Mutating a nanobody against an RloB family protein

The target is an RloB family protein from Gordonibacter urolithinfaciens, possibly just one domain of it. The site is largely helical, with some strand and loop at its edges, and mixes charged side chains with nonpolar ones. The binder is a 126-residue nanobody. All structures and binding effects here come from computation, not experiment.

Target sequence: MIKPKLHLIVSEGTKTELQYFQAFADEVNRRFSGEGRRAADRIRFRVKGVGDNTLAVFEEARRLAREWERETGMPPSHVWVVYDKDDFPDERFDEVERLCRCEQDGETAYHALWSNQCVELWFLLHFENLQSDISRNDYCGKLGDCMRQRGLGDRYRKNDPLLFEKLFPLRIEAMRNAERLMARREEGLPPSKCAPGTKVYELFSELEWCFC

Starting nanobody: EVQLLESGGGLVQAGDSLRLSCAASGRTLRLKAMGWFRQAPGKEREFVAAINRITGVTYYADSVKGRFTISRDNAKNTVYLQMNSLKPEDTAIYYCAAAPSVLPPRRSNPSSYNYWGQGTQVTVSS

Modelled complex:
């Protein structure tokens, strides 16, 4: 008997960030976690927020993964840790990726899905091939301009429950733009030295087969 | 279960071109990365090129950049390696590789690929 592959998303982020990833998870769960799917294709997502405490996000991800293992009888295959650089110290931001790499020796793959400076970079990459860092304060305005030009609303709002829906048709462009941005990253550079940069596209790359 | 079948190898002279093909069959829906590695006698298998089948983004080893081009035909589940300006140093068995998920930092590591073809010999004489 083959059980579904379990994916856990742990987000430190704000209301919109959590809503966005919950909508992603809901769409995957709707398509692929139910009975009647081929066993090899079954997956199930769970999303958890850990508040605005980046310093605890990895440890909370481990705790939540073990909690879910107790509920299901098996560990998650993937844990996606989503977090932003913002104003946090470089050392603390960089440590999360190192911890995720070190934890990879079990049945669970931990993925550090950081954004430098913020997840709005990932949203903006749906519209633009951004290659130069911009001020964190400029993302929301630039994103609003892009969304307005596409008829997706008059501005970007941090509590937009439809953000996933609005951006979803543009996800291939976003993945391409993020992949090219990240391919410029010099090997060995810590995440704090990689602005602009985002690894959120890795989640979408892993799950794109679900949407075909 | 994925099977990879390479073709297009052969014996050519330095300066010539060759085009390798790799056709994937079986459960190919989840394949995201495909690429080429090569192995000369007595040497370790080395990265040549890879392509993300979803985004179309390509990657090349420095030794082949500008001379080799990887491309895809997703309708046929096939990738191609166009090899121009061949040198005797390019002589090797070329292996097709594929993976359900290949992240950029690990694309050149053979352990990142789950499926491998049997290889096709490319020999470049001076």
């Amino acid at each position: 008997m083959i059980k579904p592959k379990l994916h856990l998303i742990v987000s430190e982020g704000t209301k919109t960030e959590l809503q966005y990833f919950q909508a992603f998870a809901d769409e995957v769960n709707r398509r692929f976690s139910g009975e009647g799917r081929r066993a090899a294709d079954r997956i199930r997502f769970r999303v958890k927020g850990v508040g605005d405490n980046t310093l605890a996000v990895f440890e909370e991800a481990r705790r939540l993964a073990r909690e879910w293992e107790r509920e299901t009888g098996m560990p998650p295959s993937h844990v996606w840790v989503v977090y932003d650089k913002d104003d946090f110290p470089d050392e603390r931001f960089d440590e999360v990726e190192r911890l995720c790499r070190c934890e990879q020796d079990g049945e669970t793959a931990y993925h550090a899905l950081w954004s430098n400076q913020c997840v709005e970079l990932w949203f903006l990459l749906h519209f633009e091939n951004l290659q130069s860092d911009i001020s964190r304060n400029d993302y929301c305005g630039k994103l609003g301009d892009c969304m307005r030009q596409r008829g997706l609303g008059d501005r970007y709002r941090k509590n937009d429950p439809l953000l996933f829906e609005k951006l979803f048709p543009l996800r291939i462009e976003a993945m391409r733009n993020a992949e090219r941005l990240m391919a410029r990253r010099e090997e060995g550079l810590p995440p704090s030295k990689c602005a602009p940069g985002t690894k959120v596209y890795e989640l979408f790359s892993e799950l794109e087969w679900c949407f075909c | 279960e994925v099977q990879l079948l390479e073709s297009g190898g052969g014996l050519v002279q330095a300066g010539d071109s060759l085009r390798l093909s790799c056709a994937a069959s079986g459960r190919t829906l989840r394949l995201k990365a495909m690429g080429w590695f090569r192995q000369a006698p007595g040497k370790e298998r080395e990265f040549v090129a890879a392509i993300n089948r979803i985004t179309g983004v390509t990657y090349y080893a420095d030794s082949v950049k500008g001379r080799f081009t990887i491309s895809r035909d997703n309708a046929k589940n096939t990738v191609y390696l166009q090899m121009n300006s061949l040198k005797p140093e390019d002589t090797a068995i070329y292996y097709c590789a594929a993976a359900p998920s290949v992240l950029p930092p690990r694309r050149s590591n053979p352990s990142s690929y789950n499926y491998w073809g049997q290889g096709t010999q490319v020999t470049v004489s001076s």

Numbering runs sequentially along each chain and follows no antibody scheme. Each round mutates the incumbent, meaning the best design so far.

Round 1. V57I+P100L+L103W. The binder's Val57 (CDR2) rests against target Glu179 and Arg180. In CDR3, Pro100 has no lasting contact and Leu103 lies against target Glu202. Relative to the starting design, these mutations make a better predicted binder, and all three carry forward. Ile57 also reaches target Arg176, while Leu100 stays clear and Trp103 only grazes Glu179. The larger isoleucine plausibly covers more of the nonpolar stems of these charged residues, though its contribution isn't isolated.

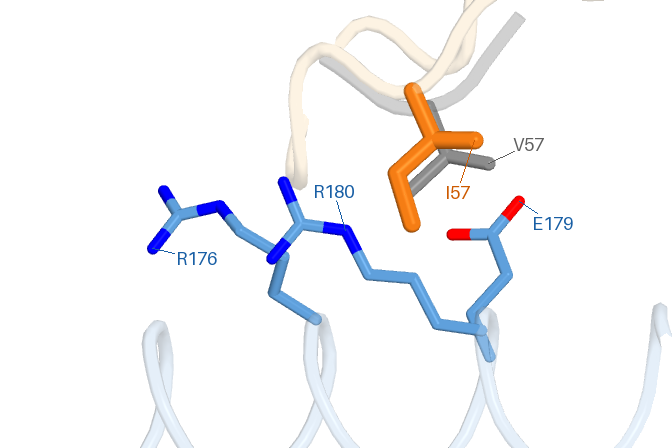
V57I beside target Arg176, Glu179 and Arg180, with the old side chain gray, the new one orange and target residues blue. The close-ups each come from a single predicted structure, whose polar contacts are dashed; the text goes by what most predictions agree on, which may be fewer bonds.

Round 2. R30V+V102N+W103H. Arg30 (CDR1) forms a salt bridge with target Asp41 and leans on Trp209. Val102 (CDR3) touches target Glu202, and Trp103 grazes Glu179. Predicted binding drops. Val30 loses both partners, Asn102 merely brushes target Glu179 and Ser205, and His103 hydrogen-bonds to Glu202. Elsewhere, binder Arg107 pairs with Glu179 and binder Arg27 leaves the like-charged target Arg38. These gains apparently cannot offset the losses, notably at position 30.

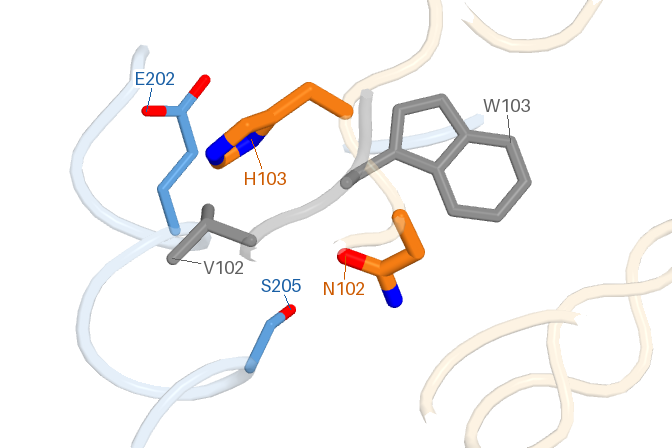
V102N+W103H near target Glu202 and Ser205, with the old binder laid onto the new pose.

Round 3. N52L+W103L. Asn52 (CDR2) sits against target Glu179 and hydrogen-bonds to it, while Trp103 skims the same residue. This variant is predicted to underperform the incumbent by a wide margin. The model cannot place it reliably, so its contacts are unknown. Leucine cannot donate a side-chain hydrogen bond to a carboxylate, which makes N52L a reasonable suspect.

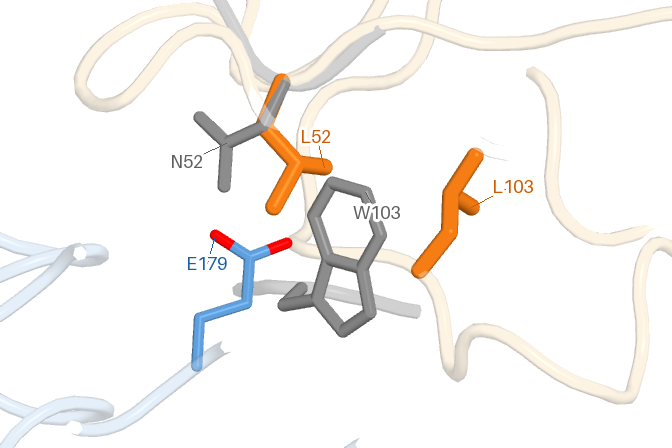
N52L+W103L near target Glu179, with the variant laid onto the earlier design's pose.

Round 4. R27K+R30P+I57F. Arg27 (CDR1) lies near target Arg38 and, like Arg30, pairs with Asp41. Arg30 also touches target Trp209, and Ile57 covers Arg176, Glu179 and Arg180. The variant is predicted to engage the target far less tightly than the incumbent does. No dependable pose emerges. Proline removes a charge and constrains the backbone, and phenylalanine may be too bulky at 57, but their effects cannot be separated.

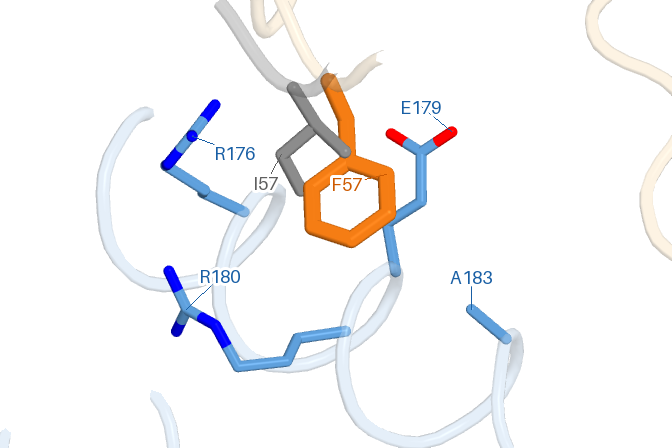
I57F beside target Arg176, Glu179, Arg180 and Ala183.

Round 5. R30K+R106L. Arg30 contacts target Asp41 and Trp209, while Arg106 (CDR3) has no regular partner. The pair helps predicted binding, and this design becomes the incumbent. Lys30 keeps both the salt bridge and the tryptophan contact, as suits a long side chain with a positive tip. Leu106 stays off the target, so the contacts don't explain the gain.

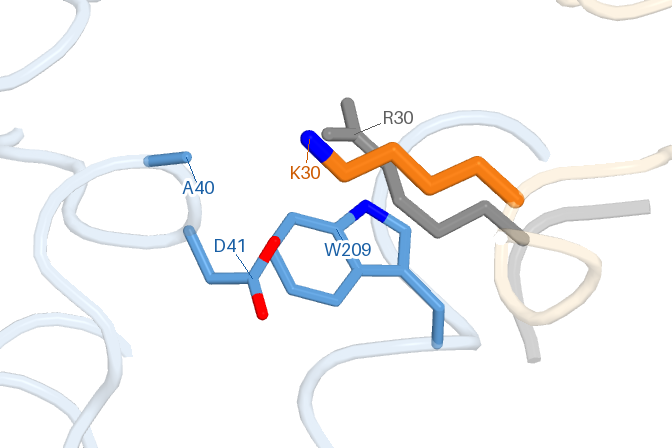
R30K beside target Ala40, Asp41 and Trp209.

Round 6. L29I+Y59M. Leu29 (CDR1) rests on target Trp209, and Tyr59 (CDR2) hydrogen-bonds to target Glu179. The variant's computed affinity is lower than the incumbent's. Ile29 only skims the tryptophan, and Met59 loses touch with the target. Branching nearer the backbone may cost position 29 some reach, and methionine has no hydroxyl to offer the glutamate.

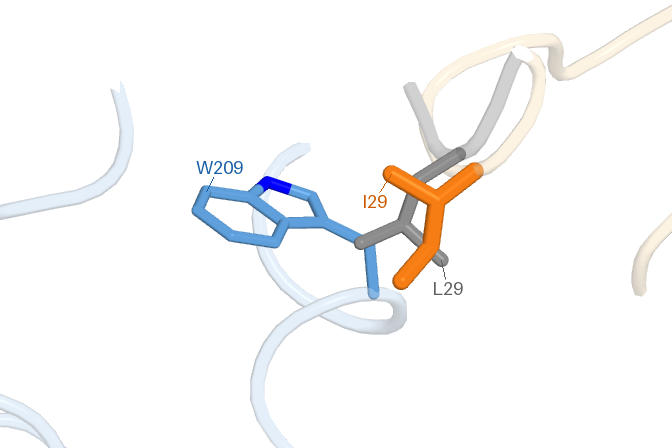
L29I beside target Trp209.

Round 7. K30E+L106S. Lys30 pairs with target Asp41 and lies along Trp209, while Leu106 has no lasting contact. Relative to the incumbent, these mutations make a poorer predicted binder. Glu30 puts a negative charge near Asp41 and loses the tryptophan contact. With Ser106 still off the interface, trading attraction for repulsion is the likeliest cause.

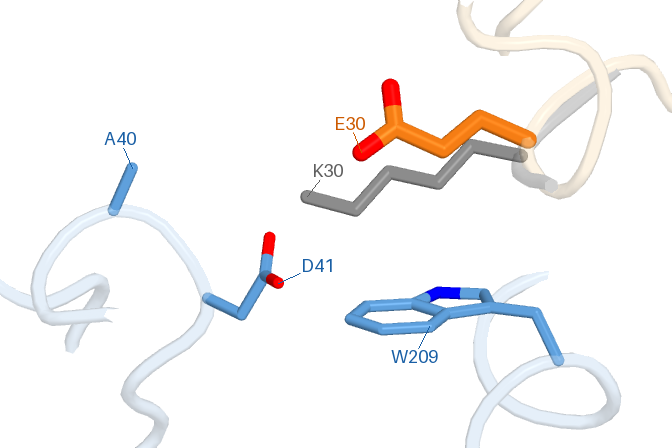
K30E beside target Ala40, Asp41 and Trp209.

Round 8. L29V+N52R+V102L. Leu29 touches target Trp209, Asn52 hydrogen-bonds to Glu179, and Val102 brushes Ser205 and Glu206. Modelled binding drops sharply, and the binder's placement becomes uncertain. Arginine could in principle pair with Glu179, but it may be too long for asparagine's spot. The other two mutations could also contribute.

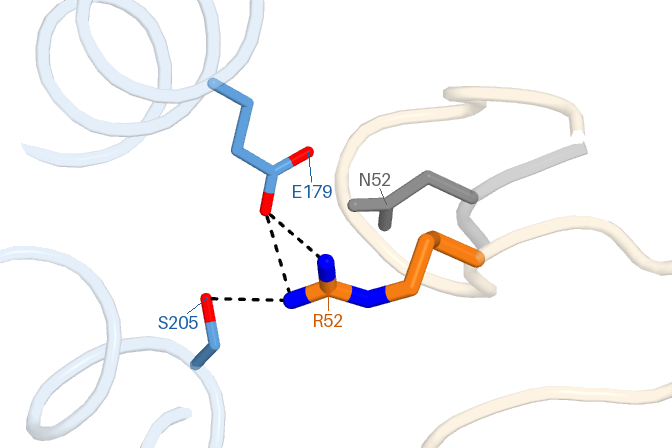
N52R near target Glu179 and Ser205.

Round 9. R27D+N52Y. Arg27 sits near target Arg38 and pairs with Asp41, and Asn52 hydrogen-bonds to Glu179. In the prediction, this variant falls far short of the incumbent. It has no trustworthy pose. Asp27 might suit Arg38 but would repel Asp41, and a tyrosine ring at 52 probably cannot reproduce asparagine's short-range bond.

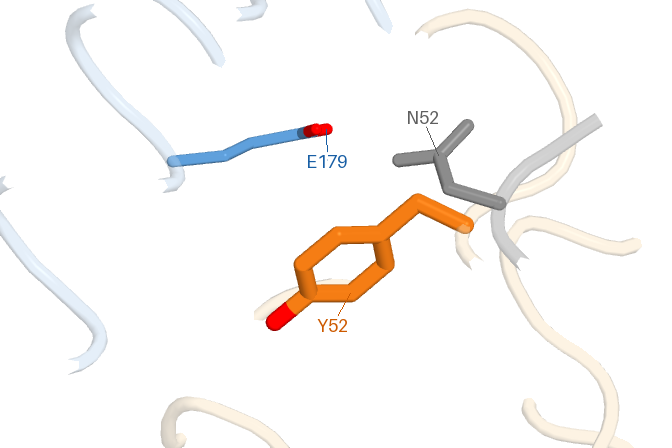
N52Y near target Glu179.

Round 10. I54H+I57R+W103K. Ile54 (CDR2) nestles against target Met175, Ser205 and Glu208, and Ile57 covers Arg176, Glu179 and Arg180. In this incumbent, Trp103 contacts target Glu179, Tyr201 and Glu202, with a hydrogen bond to Tyr201. The variant is expected to bind far less tightly, and the model settles on no clear arrangement. Three largely nonpolar side chains turn polar or charged at once, and Arg57 would face two target arginines, either of which changes could be costly.

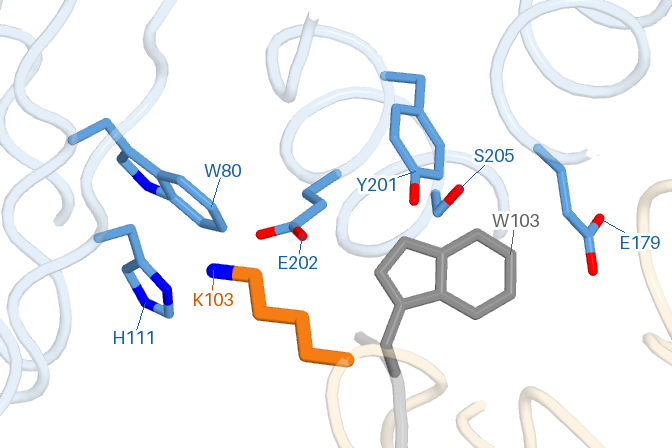
W103K near target Trp80, His111, Glu179, Tyr201, Glu202 and Ser205, with the variant laid onto the earlier design's pose.

Round 11. K30R+I54L+Y59F. Lys30 contacts target Asp41 and Trp209, Ile54 touches Met175, Ser205 and Glu208, and Tyr59 hydrogen-bonds to Glu179. These conservative mutations badly hurt predicted binding, leaving no reliable pose. Arginine has already served at 30, so suspicion falls on the changed shape at 54 or the missing hydroxyl at 59.

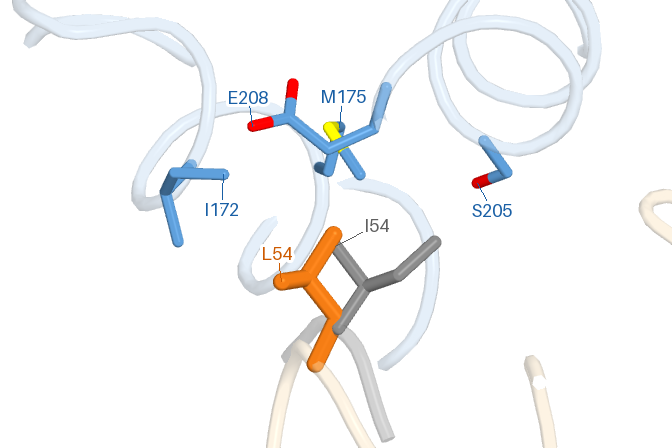
I54L beside target Ile172, Met175, Ser205 and Glu208.

Round 12. L29S+W103L+P105F. Leu29 rests on target Trp209, Trp103 contacts Glu179, Tyr201 and Glu202, and Pro105 (CDR3) stays clear. Computed affinity is much lower than the incumbent's. Ser29 hardly reaches the tryptophan, and Leu103 finds no partner. Phe105 now meets target Arg185, and binder Pro104 meets target Ala183. This suggests that CDR3 sits differently, with new contacts that fail to compensate.

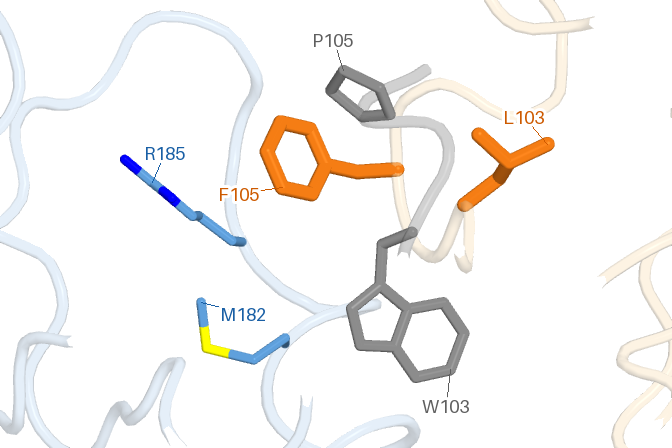
W103L+P105F near target Met182 and Arg185, with the old binder laid onto the new pose.

Round 13. R27K+N52V+R107S. Arg27 pairs with target Asp41 near Arg38, Asn52 hydrogen-bonds to Glu179, and Arg107 (CDR3) has no regular partner. Relative to the incumbent, this is a far poorer predicted binder. Its position on the target is unresolved. Valine is close to asparagine in size but cannot make its hydrogen bond, which again points toward position 52.

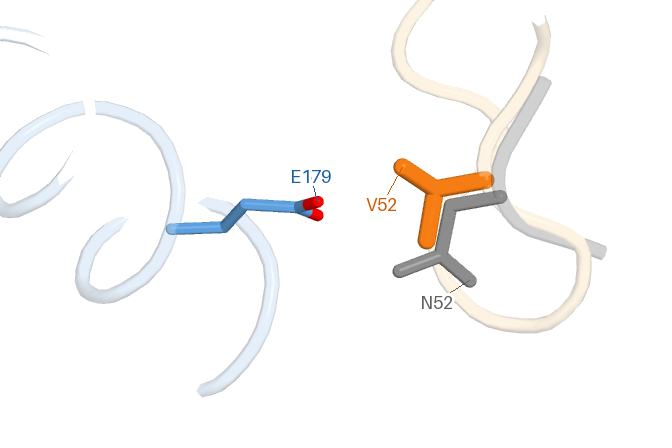
N52V near target Glu179.

Round 14. A33I+W103L+L106T. Ala33 (CDR1) and Leu106 are off the interface, while Trp103 contacts target Glu179, Tyr201 and Glu202. Predicted binding rises, and all three mutations carry forward. Leu103 tucks against target Trp80, His111, Glu202 and Glu206. Binder Ser101 hydrogen-bonds to Glu206 and binder Lys32 to its backbone, although framework Arg72 comes near the like-charged target Arg176. Ile33 and Thr106 make no lasting contact. Since W103L also appears in the much poorer variants of rounds 3 and 12, leucine's fit probably depends on how the surrounding residues position the loop.

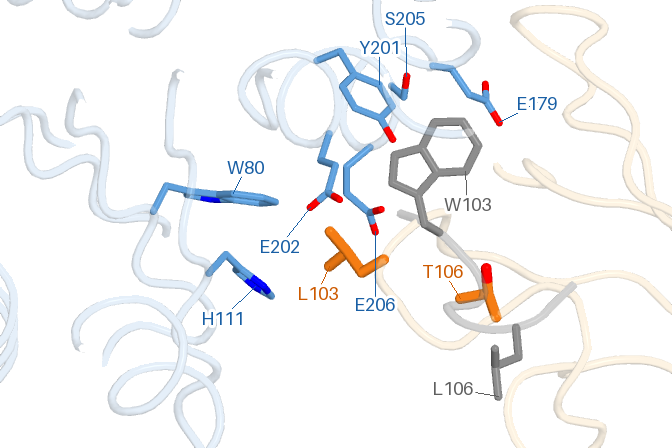
W103L+L106T near target Trp80, His111, Glu179, Tyr201, Glu202, Ser205 and Glu206.

Round 15. I57E+P104K. Ile57 covers target Arg176, Glu179 and Arg180, and Pro104 (CDR3) stays clear. The variant is predicted to underperform the incumbent. Glu57 keeps those neighbors and adds a salt bridge to Arg180, while Lys104 has no partner. An acid beside Glu179 may cost more than the bridge returns, or losing the proline may loosen CDR3.

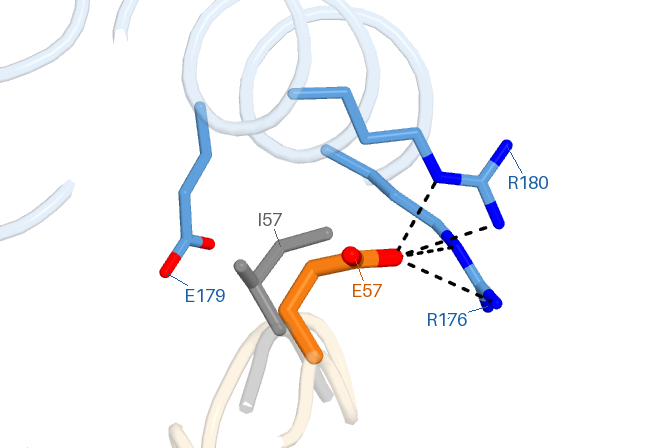
I57E beside target Arg176, Glu179 and Arg180.

Round 16. K30L+Y59F+V102H. Lys30 contacts target Asp41 and Trp209, and Tyr59 hydrogen-bonds to Glu179. Val102 touches target Ser205 and makes a backbone hydrogen bond with Glu206. The variant is predicted to engage the target far less tightly, with no credible pose. Losing both the charge at 30 and the hydroxyl at 59 is a plausible cause, and histidine may also crowd position 102.

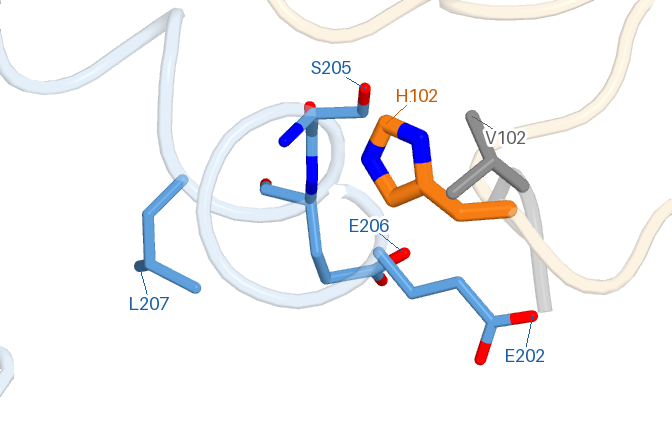
V102H near target Glu202, Ser205, Glu206 and Leu207, with the variant laid onto the earlier design's pose.

The best design is the one from round 14, carrying R30K+A33I+V57I+P100L+R106T. Position 103 is back to its original leucine. The modelled interface is confident, and predicted binding is far better than at the start.

Final nanobody: EVQLLESGGGLVQAGDSLRLSCAASGRTLKLKIMGWFRQAPGKEREFVAAINRITGITYYADSVKGRFTISRDNAKNTVYLQMNSLKPEDTAIYYCAAALSVLPPTRSNPSSYNYWGQGTQVTVSS

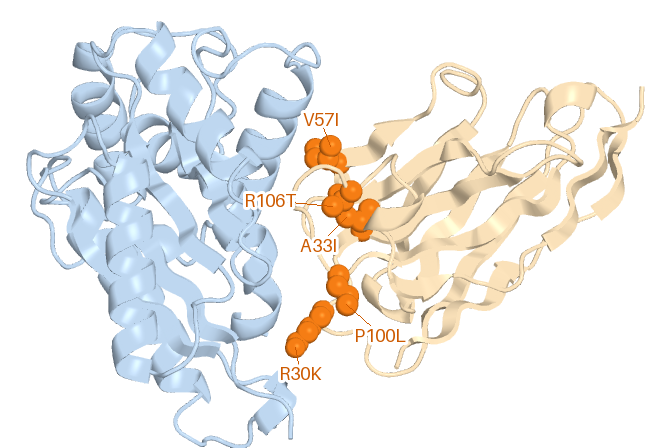
The final complex, with the target pale blue, the binder pale orange and side chains that differ from the start as orange spheres.

The predictions favor a binder that surrounds target Glu179 with hydrogen bonds from Asn52, Thr55 and Tyr59. Every variant that replaces Asn52 or Tyr59 fares worse, though always alongside other mutations. In CDR1, they favor Leu29 against target Trp209 and a long, positive side chain at 30 that reaches both Trp209 and Asp41. Isoleucine suits binder positions 54 and 57, covering target Met175 and the stems of nearby charged residues. In CDR3, Ser101 and Val102 hold target Glu206, and Leu103 fits beside target Trp80 and His111 when the rest of the loop allows.

The predictions discourage a neutral or acidic residue at 30, a shorter reach at 29, and charge or aromatic bulk at 57. They also warn against trusting a new salt bridge or a conservative swap in isolation, since both turn up in variants with weaker predicted binding.